The site on UPF0250 protein E2O56_02265, from Pseudomonadota, posed a problem of mixed chemistry. Its strands and helices present aliphatic and aromatic side chains among charged ones, so a binder has to bury nonpolar surface without stranding charges away from water. A nanobody (VHH) was mutated against this site in steps, each made on the best design so far, the incumbent. All structures and effects on binding were computed, and none was tested experimentally.

Target sequence: MSKQESVFEFPCEFPIKVVGKAAPSFQTTIMDIVRRHVPDLTEDSVRSTGSKKGKFVSLTITIVATGREQLDSIYRDLSSCDSVLMAL

Starting nanobody: QVQLQESGGGLVQAGGSLRLSCAAAGRGFRVGKSGWFRQAPGKEREFVGTMKWSRSTIYYADSVKGRFIISRDNAKNTVYLQMNSLKPEDTAVYYCAANPASGSDEGEAFYWGQGTQVTVSS

This is the structural model for those sequences.
């Protein structure tokens, strides 16, 4: 996990943004992936935007990240998901 | 350490064209996916398009489809955004983003560039 110039102190609040094609199961699929690494993830942790006329949806999933390895694992699993265009 | 650098922004009249570049610098970094995003003043950053490098699979937002073209140069680790038939509503700061290739030593994190301004005058 890297950002342009960030140094994280864990635990920290971390917003994960996921862009994908709009589909009925998209949010559920992404939440299941993140929950593998964040067992206390709730529906209140997710916000969806950009779903009007667009064929794409953006989810923001805010977690309390506990370490870099956790974040790397989340992003690895998201990157492997065909429904995910980018995870940011 | 990976850095993304956008270039090619500027002022252009409606109907004109610009080509943006985004070079990824960093030893051992292989780009897996590239994306372009933009943010107009007072608006949220919006998706423009993405490319998966392994298959050159490209997706565009509806607002730019048919006008913008994403391409790449593997040797330079660079992605391009060719913007044609520009409209005033395309005025924004344009950002590139990248995910490393699967199996990269960089993990599965992501990177953003600093942004380059595109201004389309009517």
């Amino acid at each position: 996990m890297s950002k342009q110039e960030s140094v994280f102190e864990f635990p920290c609040e971390f917003p994960i943004k996921v862009v994908g094609k709009a589909a009925p199961s998209f949010q559920t699929t992404i939440m299941d992936i993140v929950r593998r690494h964040v067992p206390d993830l709730t529906e209140d942790s997710v916000r969806s935007t950009g779903s009007k006329k667009g064929k794409f949806v953006s989810l923001t999933i805010t977690i309390v990240a506990t370490g870099r390895e956790q974040l790397d694992s989340i992003y690895r699993d998201l990157s492997s998901c065909d429904s995910v265009l980018m995870a940011l | 350490q990976v850095q993304l650098q956008e270039s090619g922004g500027g002022l252009v009249q409606a109907g004109g064209s610009l080509r943006l570049s985004c070079a990824a610098a960093g030893r051992g970094f292989r780009v897996g996916k590239s994306g372009w995003f933009r943010q107009a003043p007072g608006k949220e950053r919006e998706f423009v398009g993405t490319m998966k490098w392994s298959r050159s699979t490209i997706y565009y937002a509806d607002s730019v489809k048919g006008r913008f073209i994403i391409s790449r140069d593997n040797a330079k680790n660079t992605v391009y955004l060719q913007m044609n038939s520009l409209k005033p509503e395309d005025t924004a700061v344009y950002y590139c983003a990248a995910n490393p290739a699967s199996g990269s030593d960089e993990g599965e994190a992501f990177y953003w560039g600093q942004g380059t301004q595109v201004t389309v005058s009517s």

Numbering runs sequentially along each chain and follows no antibody scheme. Initially, the binder's framework residues F37, F47 and W112 together covered target V19, F56, M86 and L88, and all three complementarity-determining regions (CDRs) added contacts.

## Step 1: Position 59

Y59→P replaced a CDR2 tyrosine that lay against target K21, F56 and L85. Predicted affinity fell. The variant could not be placed reliably, perhaps because proline removes both the aromatic surface and a backbone hydrogen-bond donor.

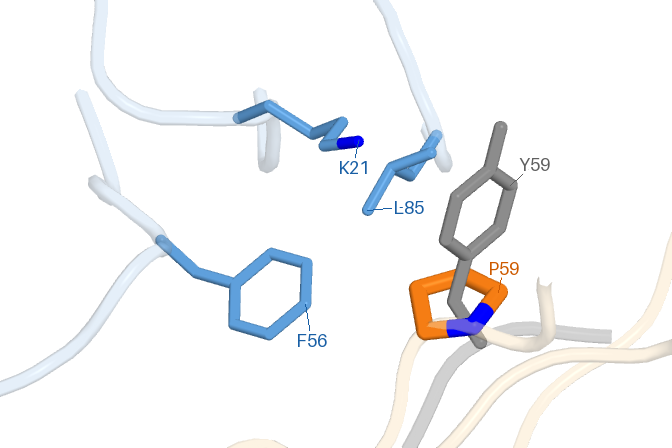
Y59→P overlaid on the earlier pose near target K21, F56 and L85, with the old side chain gray, the new orange and target residues blue. In every panel, a dashed line is a polar contact in that particular model; only those that persist from model to model count as bonds in the text.

## Step 2: Position 106

In CDR3, E106→W altered a glutamate with no stable target partner. The predicted effect was negative, and no dependable binding geometry emerged. Lost contacts could not explain this, although the bulky indole may have disturbed the loop.

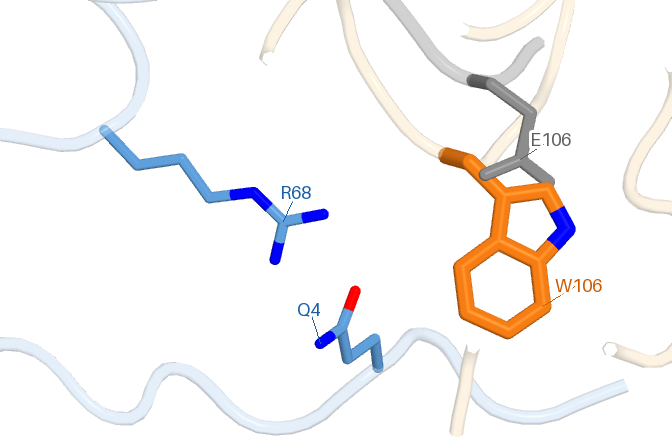
E106→W with target Q4 and R68.

## Step 3: Position 33

K33→P removed a CDR1 lysine that hydrogen-bonded to the backbone of target V84. Predicted affinity fell, leaving the starting design as incumbent. The complex was poorly defined, plausibly because proline cannot donate that bond and restricts the backbone.

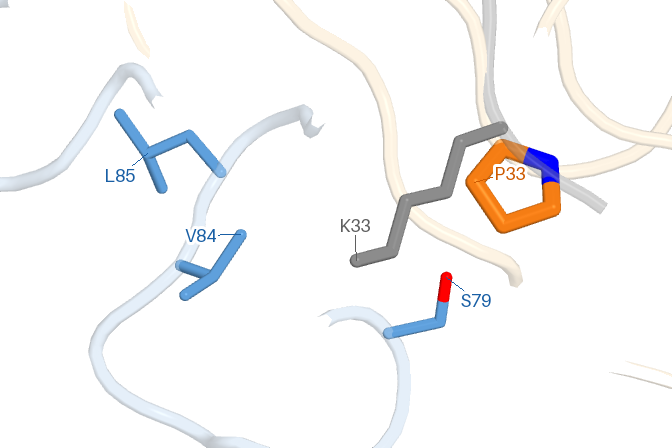
K33→P overlaid on the earlier pose, with target S79, V84 and L85.

## Step 4: Position 108

E108→W exchanged a CDR3 glutamate that only grazed target D72. Predicted affinity rose sharply, and the variant became the incumbent.

The indole rested against target Y75 and R76. Binder K33 lost its bond to target V84 but reached M86, while binder F37 and the backbone of binder R45 engaged target K17. The gain probably came from replacing a carboxylate near another acid with a broad ring, well suited to aromatic and arginine neighbors.

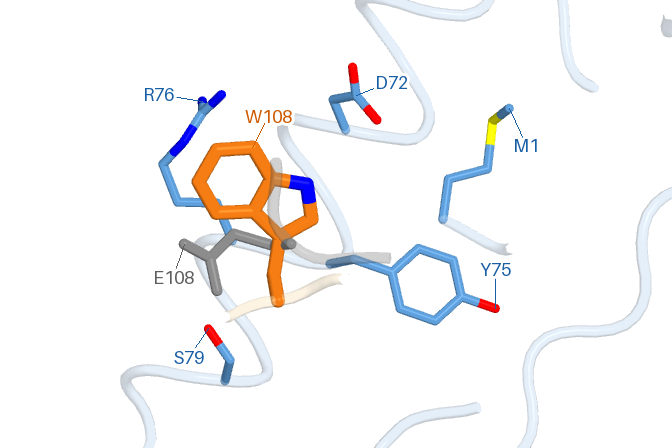
E108→W with target D72, Y75 and R76.

## Step 5: All three CDRs

G35→R/K52→L/A109→S/Y111→K was applied to the new incumbent. Binder G35 and K52 had skimmed target M86 and L85, respectively, while A109 met target K3 and Y111 met target K3 and Q4. The predicted effect was strongly negative. No credible complex resulted; arginine may have crowded the nonpolar strand, but its contribution was not isolated.

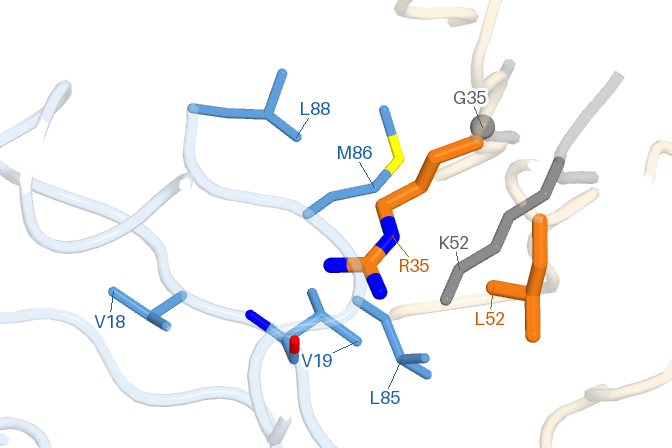
G35→R/K52→L overlaid on the earlier pose, with target L85 and M86.

## Step 6: Position 108

W108→F shrank the ring that lay against target Y75 and R76. Predicted affinity fell steeply. Phenylalanine kept both partners, and binder Y59 gained a hydrogen bond to target K21, so the contacts alone did not explain the loss. The indole's greater area may have mattered.

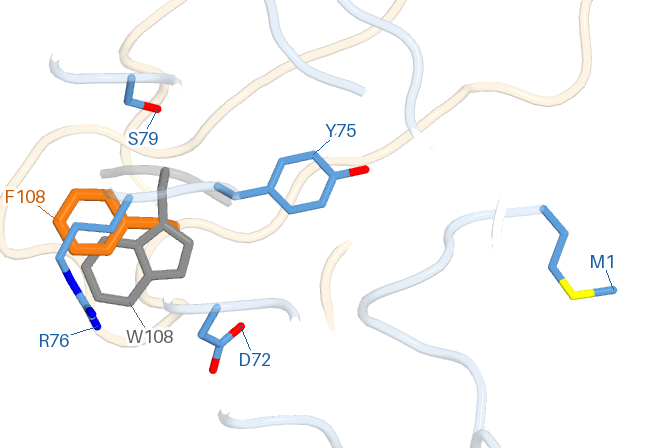
W108→F with target Y75 and R76.

## Step 7: All three CDRs

S34→N/T50→K/F110→M/Y111→L changed two neighbors of target M86, the first only marginally in contact. It also removed F110 from target M1, S2, Y75 and L88, and Y111 from target K3 and Q4. A large fall in predicted affinity followed. The binder's position became uncertain, possibly through burial of a charge or loss of the rings.

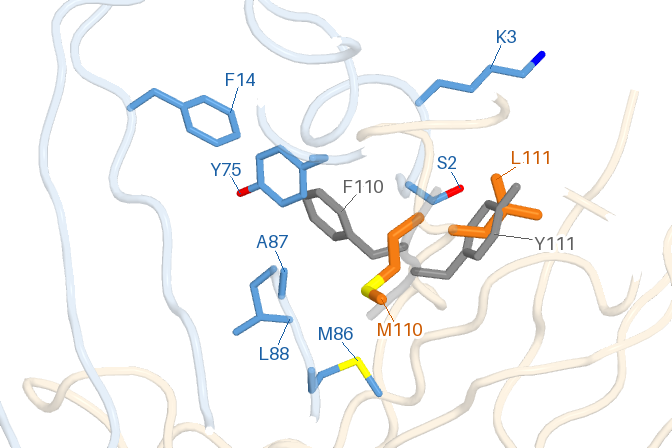
F110→M/Y111→L with target K3, Y75 and L88.

## Step 8: Position 110

F110→S deleted the ring spanning target M1, S2, Y75 and L88. The predicted effect was negative. Of those partners serine retained only L88, and the binder also lost its contacts with target K17 and its salt bridge to target K3. New interactions elsewhere, including binder W108 with target F14, apparently did not compensate.

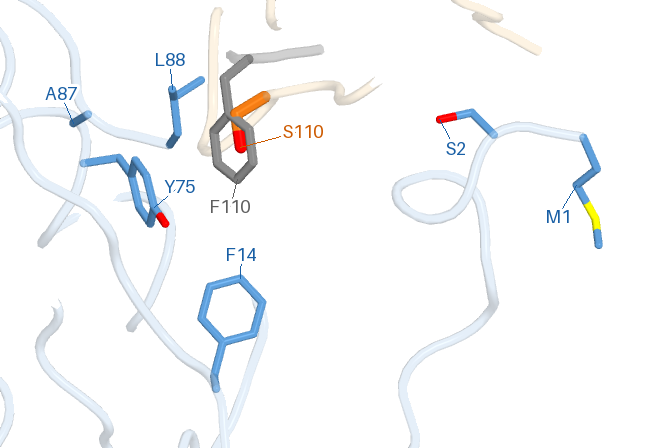
F110→S with target M1, S2, Y75 and L88.

## Step 9: All three CDRs

G35→S/Y59→N/E106→K/Y111→H affected, in order, a glancing contact with target M86, packing against target K21, F56 and L85, a salt bridge to target K3, and packing against target K3 and Q4. Predicted affinity fell markedly, with no trustworthy arrangement of the chains. Charge reversal and reduced aromatic surface were both plausible causes.

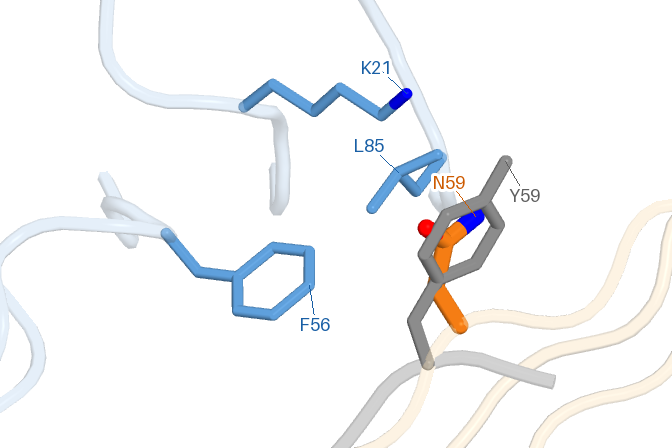
Y59→N with target K21, F56 and L85.

## Step 10: CDR1 and CDR3

Before S34→Y/A97→Y/E106→Q/F110→Y, binder S34 brushed target M86, A97 touched target L88, E106 paired with target K3, and F110 lay among target M1, S2, Y75 and L88. The predicted effect was heavily negative.

The binder shifted, its Y97 meeting target M86 and bonding to the L85 backbone, while Y34 and Q106 made little or no contact. Binder Y110 retained only target Y75. The added bulk may have displaced CDR3 from target L88.

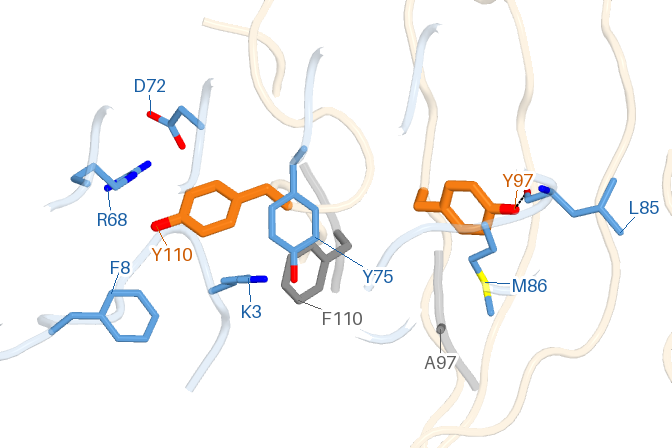
A97→Y/F110→Y with target Y75, L85 and M86.

## Step 11: CDR3

N99→S/E106→G/F110→H/Y111→L replaced an asparagine lightly touching target M86 and A87, and three residues contacting the target's N-terminus, of which F110 also reached target Y75 and L88. Predicted affinity fell substantially. In a shifted complex, the G106 backbone bonded to target D72, but H110 and L111 found no lasting partners, suggesting that lost packing contributed.

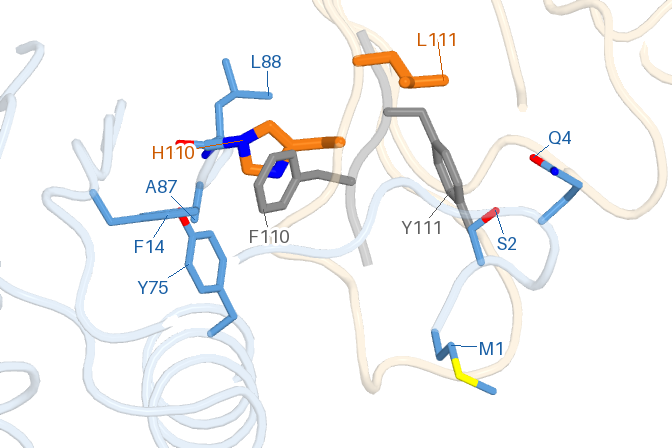
F110→H/Y111→L with target Q4, Y75 and L88.

## Step 12: Position 110

F110→L substituted an aliphatic group for the ring contacting target M1, S2, Y75 and L88. The predicted effect was strongly negative, and the binding mode was unresolved. Hydrophobicity alone thus seemed insufficient; a branched side chain may fit poorly where a flat one sat.

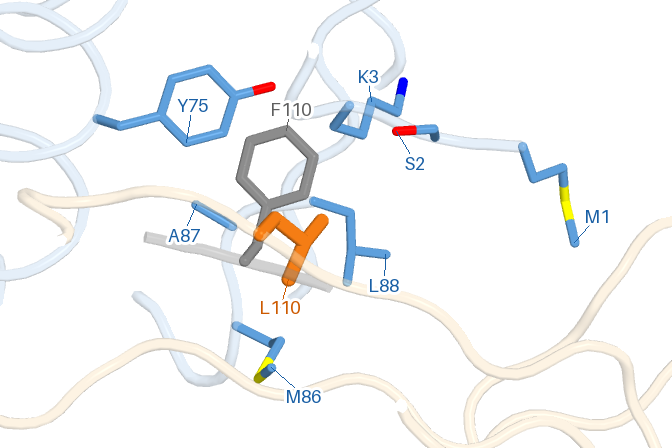
F110→L with target M1, S2, Y75 and L88.

## Step 13: CDR1 and CDR3

K33→E/E106→D/W108→Y/Y111→S reversed the charge of a residue touching target M86 and bonded to the L85 backbone. It also altered W108, beside target Y75 and R76, and two partners of target K3. Predicted affinity fell sharply. No convincing complex formed, perhaps because glutamate cannot donate lysine's hydrogen bond or because the indole was lost.

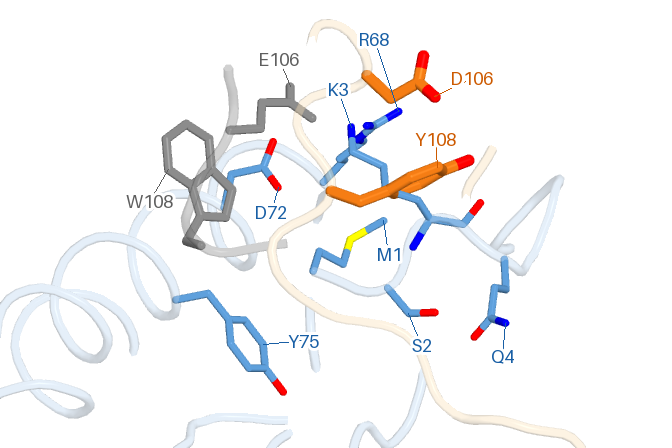
E106→D/W108→Y overlaid on the earlier pose, with target K3, D72 and Y75.

## Step 14: CDR2 and CDR3

T50→S/Y59→H/E106→M/A109→R changed T50, against target M86, and Y59, against target K21, F56 and L85, along with two residues engaging target K3. The predicted effect was large and negative. Both CDR2 positions kept their partners as the binder moved, but M106 lacked a stable contact and R109 merely skirted target E5. Releasing target K3 without a substitute may have contributed.

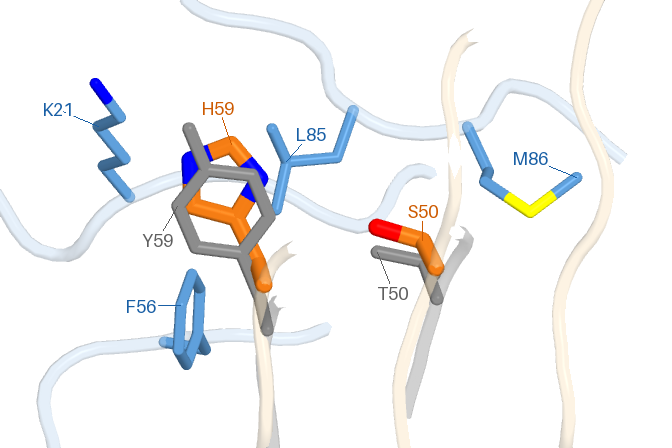
T50→S/Y59→H with target K21, F56, L85 and M86.

## Step 15: CDR1 and CDR3

G35→V/A98→F/F110→I/Y111→E enlarged two residues at the fringe of target M86 and replaced the rings that together covered the target's N-terminus, Y75 and L88. Predicted affinity fell far below the incumbent's. The binder had no reliable placement, which could reflect crowding, lost aromatic packing or both.

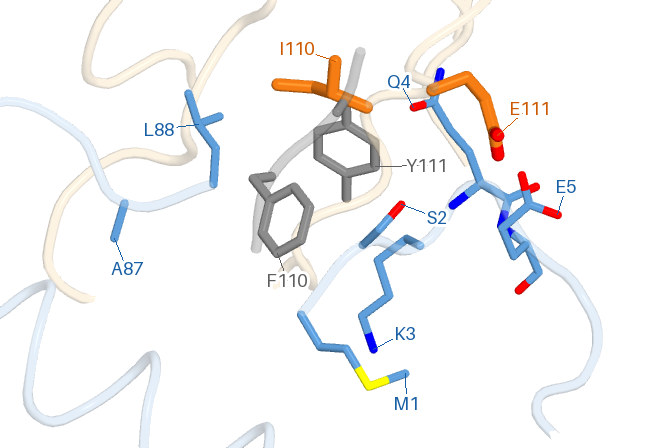
F110→I/Y111→E overlaid on the earlier pose, with target K3, Q4 and L88.

## Step 16: Position 110

F110→K introduced a charge where the ring met target M1, S2, Y75 and L88. Predicted affinity fell, though less than with leucine. Lysine lay along target F14, Y75 and L88, hydrogen-bonding to Y75 and the L88 backbone, while binder Y111 and W112 lost contacts with the target's N-terminus. The new bonds may have partly offset the missing ring.

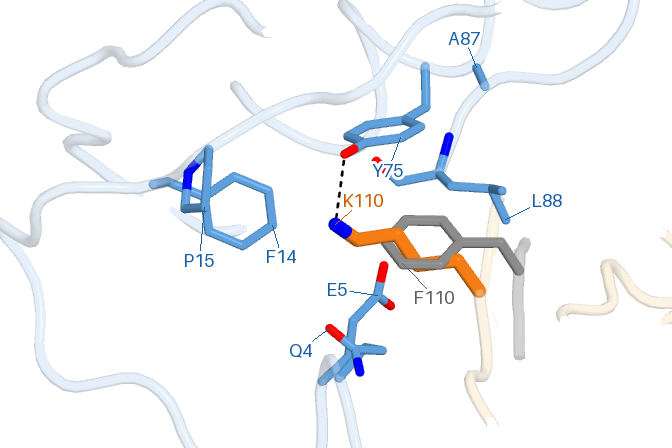
F110→K with target F14, Y75 and L88.

## Step 17: CDR3

E106→S/W108→Y/A109→E/F110→S replaced two partners of target K3 and two rings adjoining target Y75. The predicted effect was severely negative. Binder Y108 settled among target F8, F14, L71, D72 and Y75, but S106 and E109 were disengaged, and S110 touched only target L88. The tyrosine's new neighbors apparently could not repay the combined losses.

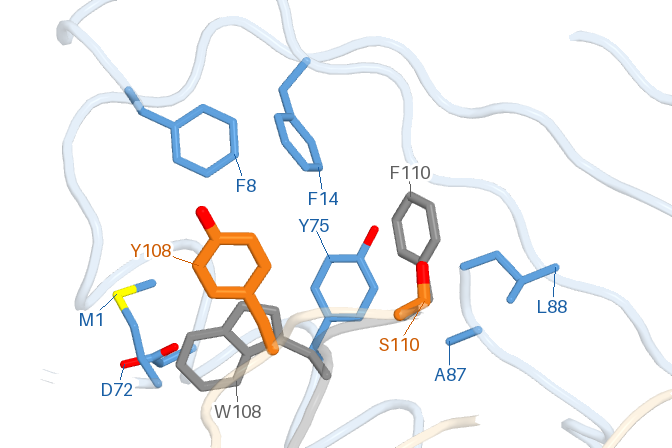
W108→Y/F110→S with target F8, F14, Y75 and L88, the old binder overlaid on the new pose.

## Step 18: CDR2 and CDR3

K52→R/E106→G/G107→H/A109→N changed a lysine grazing target L85, a glycine without a steady partner, and the glutamate and alanine contacting target K3. Predicted affinity rose, making this variant the incumbent.

The binder repositioned, with N109 hydrogen-bonding to target D72 and resting on Y75, and the H107 backbone bonding to target R68. Binder W108 left target Y75 and gained F8, while binder Y59 and N99 bonded to target K21 and the A87 backbone, respectively. Neither R52 nor G106 held the target steadily. Polar bonds to the helical surface plausibly outweighed the lost salt bridge, although no single mutation could be credited.

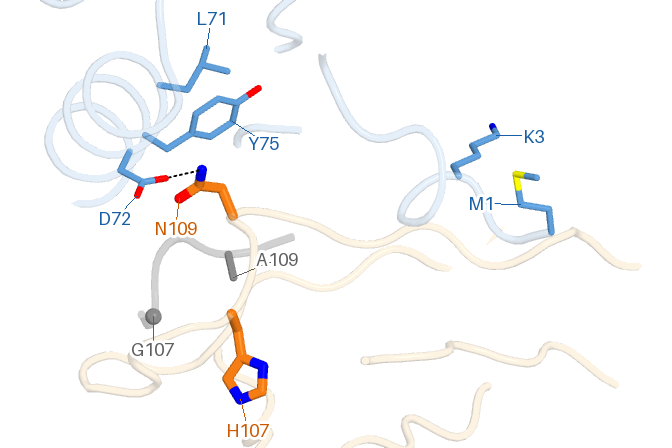
G107→H/A109→N with target K3, D72 and Y75.

## Step 19: Position 110

F110→S was repeated in the new incumbent, where the ring contacted target F14, Y75 and L88. Predicted affinity fell steeply. The binder shifted, serine kept only target L88, and binder W108 lost target F8 and F14. A new salt bridge from binder R52 to target D82 seemingly could not replace a ring that may also have supported neighboring packing.

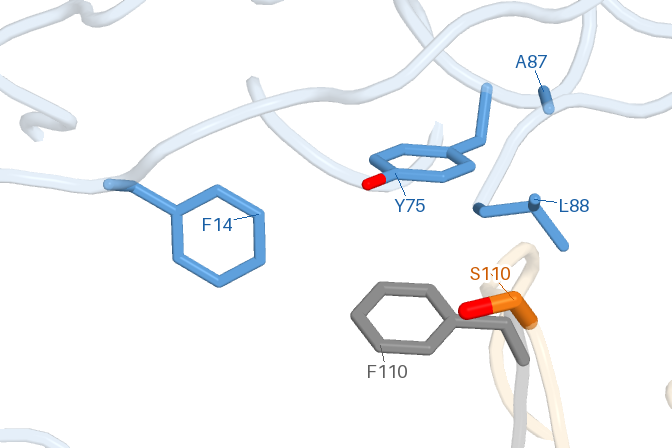
F110→S with target F14, Y75 and L88.

## The resulting design

The best design came from step 18 and carried K52→R/E106→G/G107→H/E108→W/A109→N. Its predicted affinity was far above that of the starting nanobody, with moderate confidence in the modeled interface.

Final sequence: QVQLQESGGGLVQAGGSLRLSCAAAGRGFRVGKSGWFRQAPGKEREFVGTMRWSRSTIYYADSVKGRFIISRDNAKNTVYLQMNSLKPEDTAVYYCAANPASGSDGHWNFYWGQGTQVTVSS

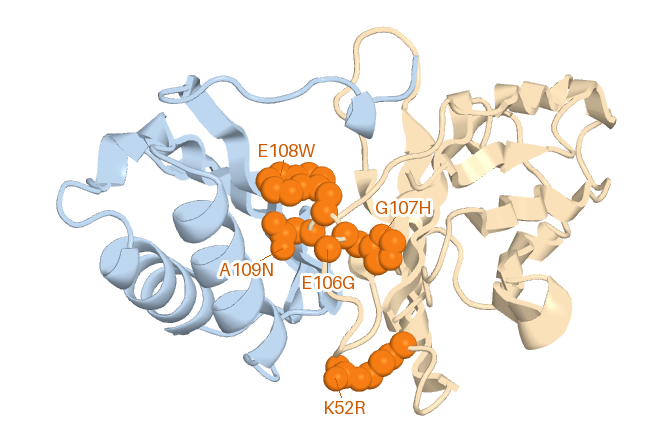
The final complex, with the target pale blue, the binder pale orange and side chains differing from the start as orange spheres.

The predictions favored an aromatic core bordered by hydrogen bonds. On the target's strands, binder F37, F47, T50, Y59, A97 and W112 covered the nonpolar patch of target V19, F56, L85, M86 and L88, although those framework aromatics were never varied. In CDR3, the preferred residues were tryptophan at 108, finally against target F8, F14, R68 and L71, and phenylalanine at 110, against target F14, Y75 and L88. Binder K33 and N99 bonded to the target backbone, while H107 and N109, favored only as part of a group, engaged target R68 and D72.

The predictions argued against proline at binder positions 33 and 59, tryptophan at 106 and, less certainly, enlargement of G35, which was only tried alongside other mutations. They also disfavored a smaller ring at 108 and every replacement tried for F110, even chemically conservative ones.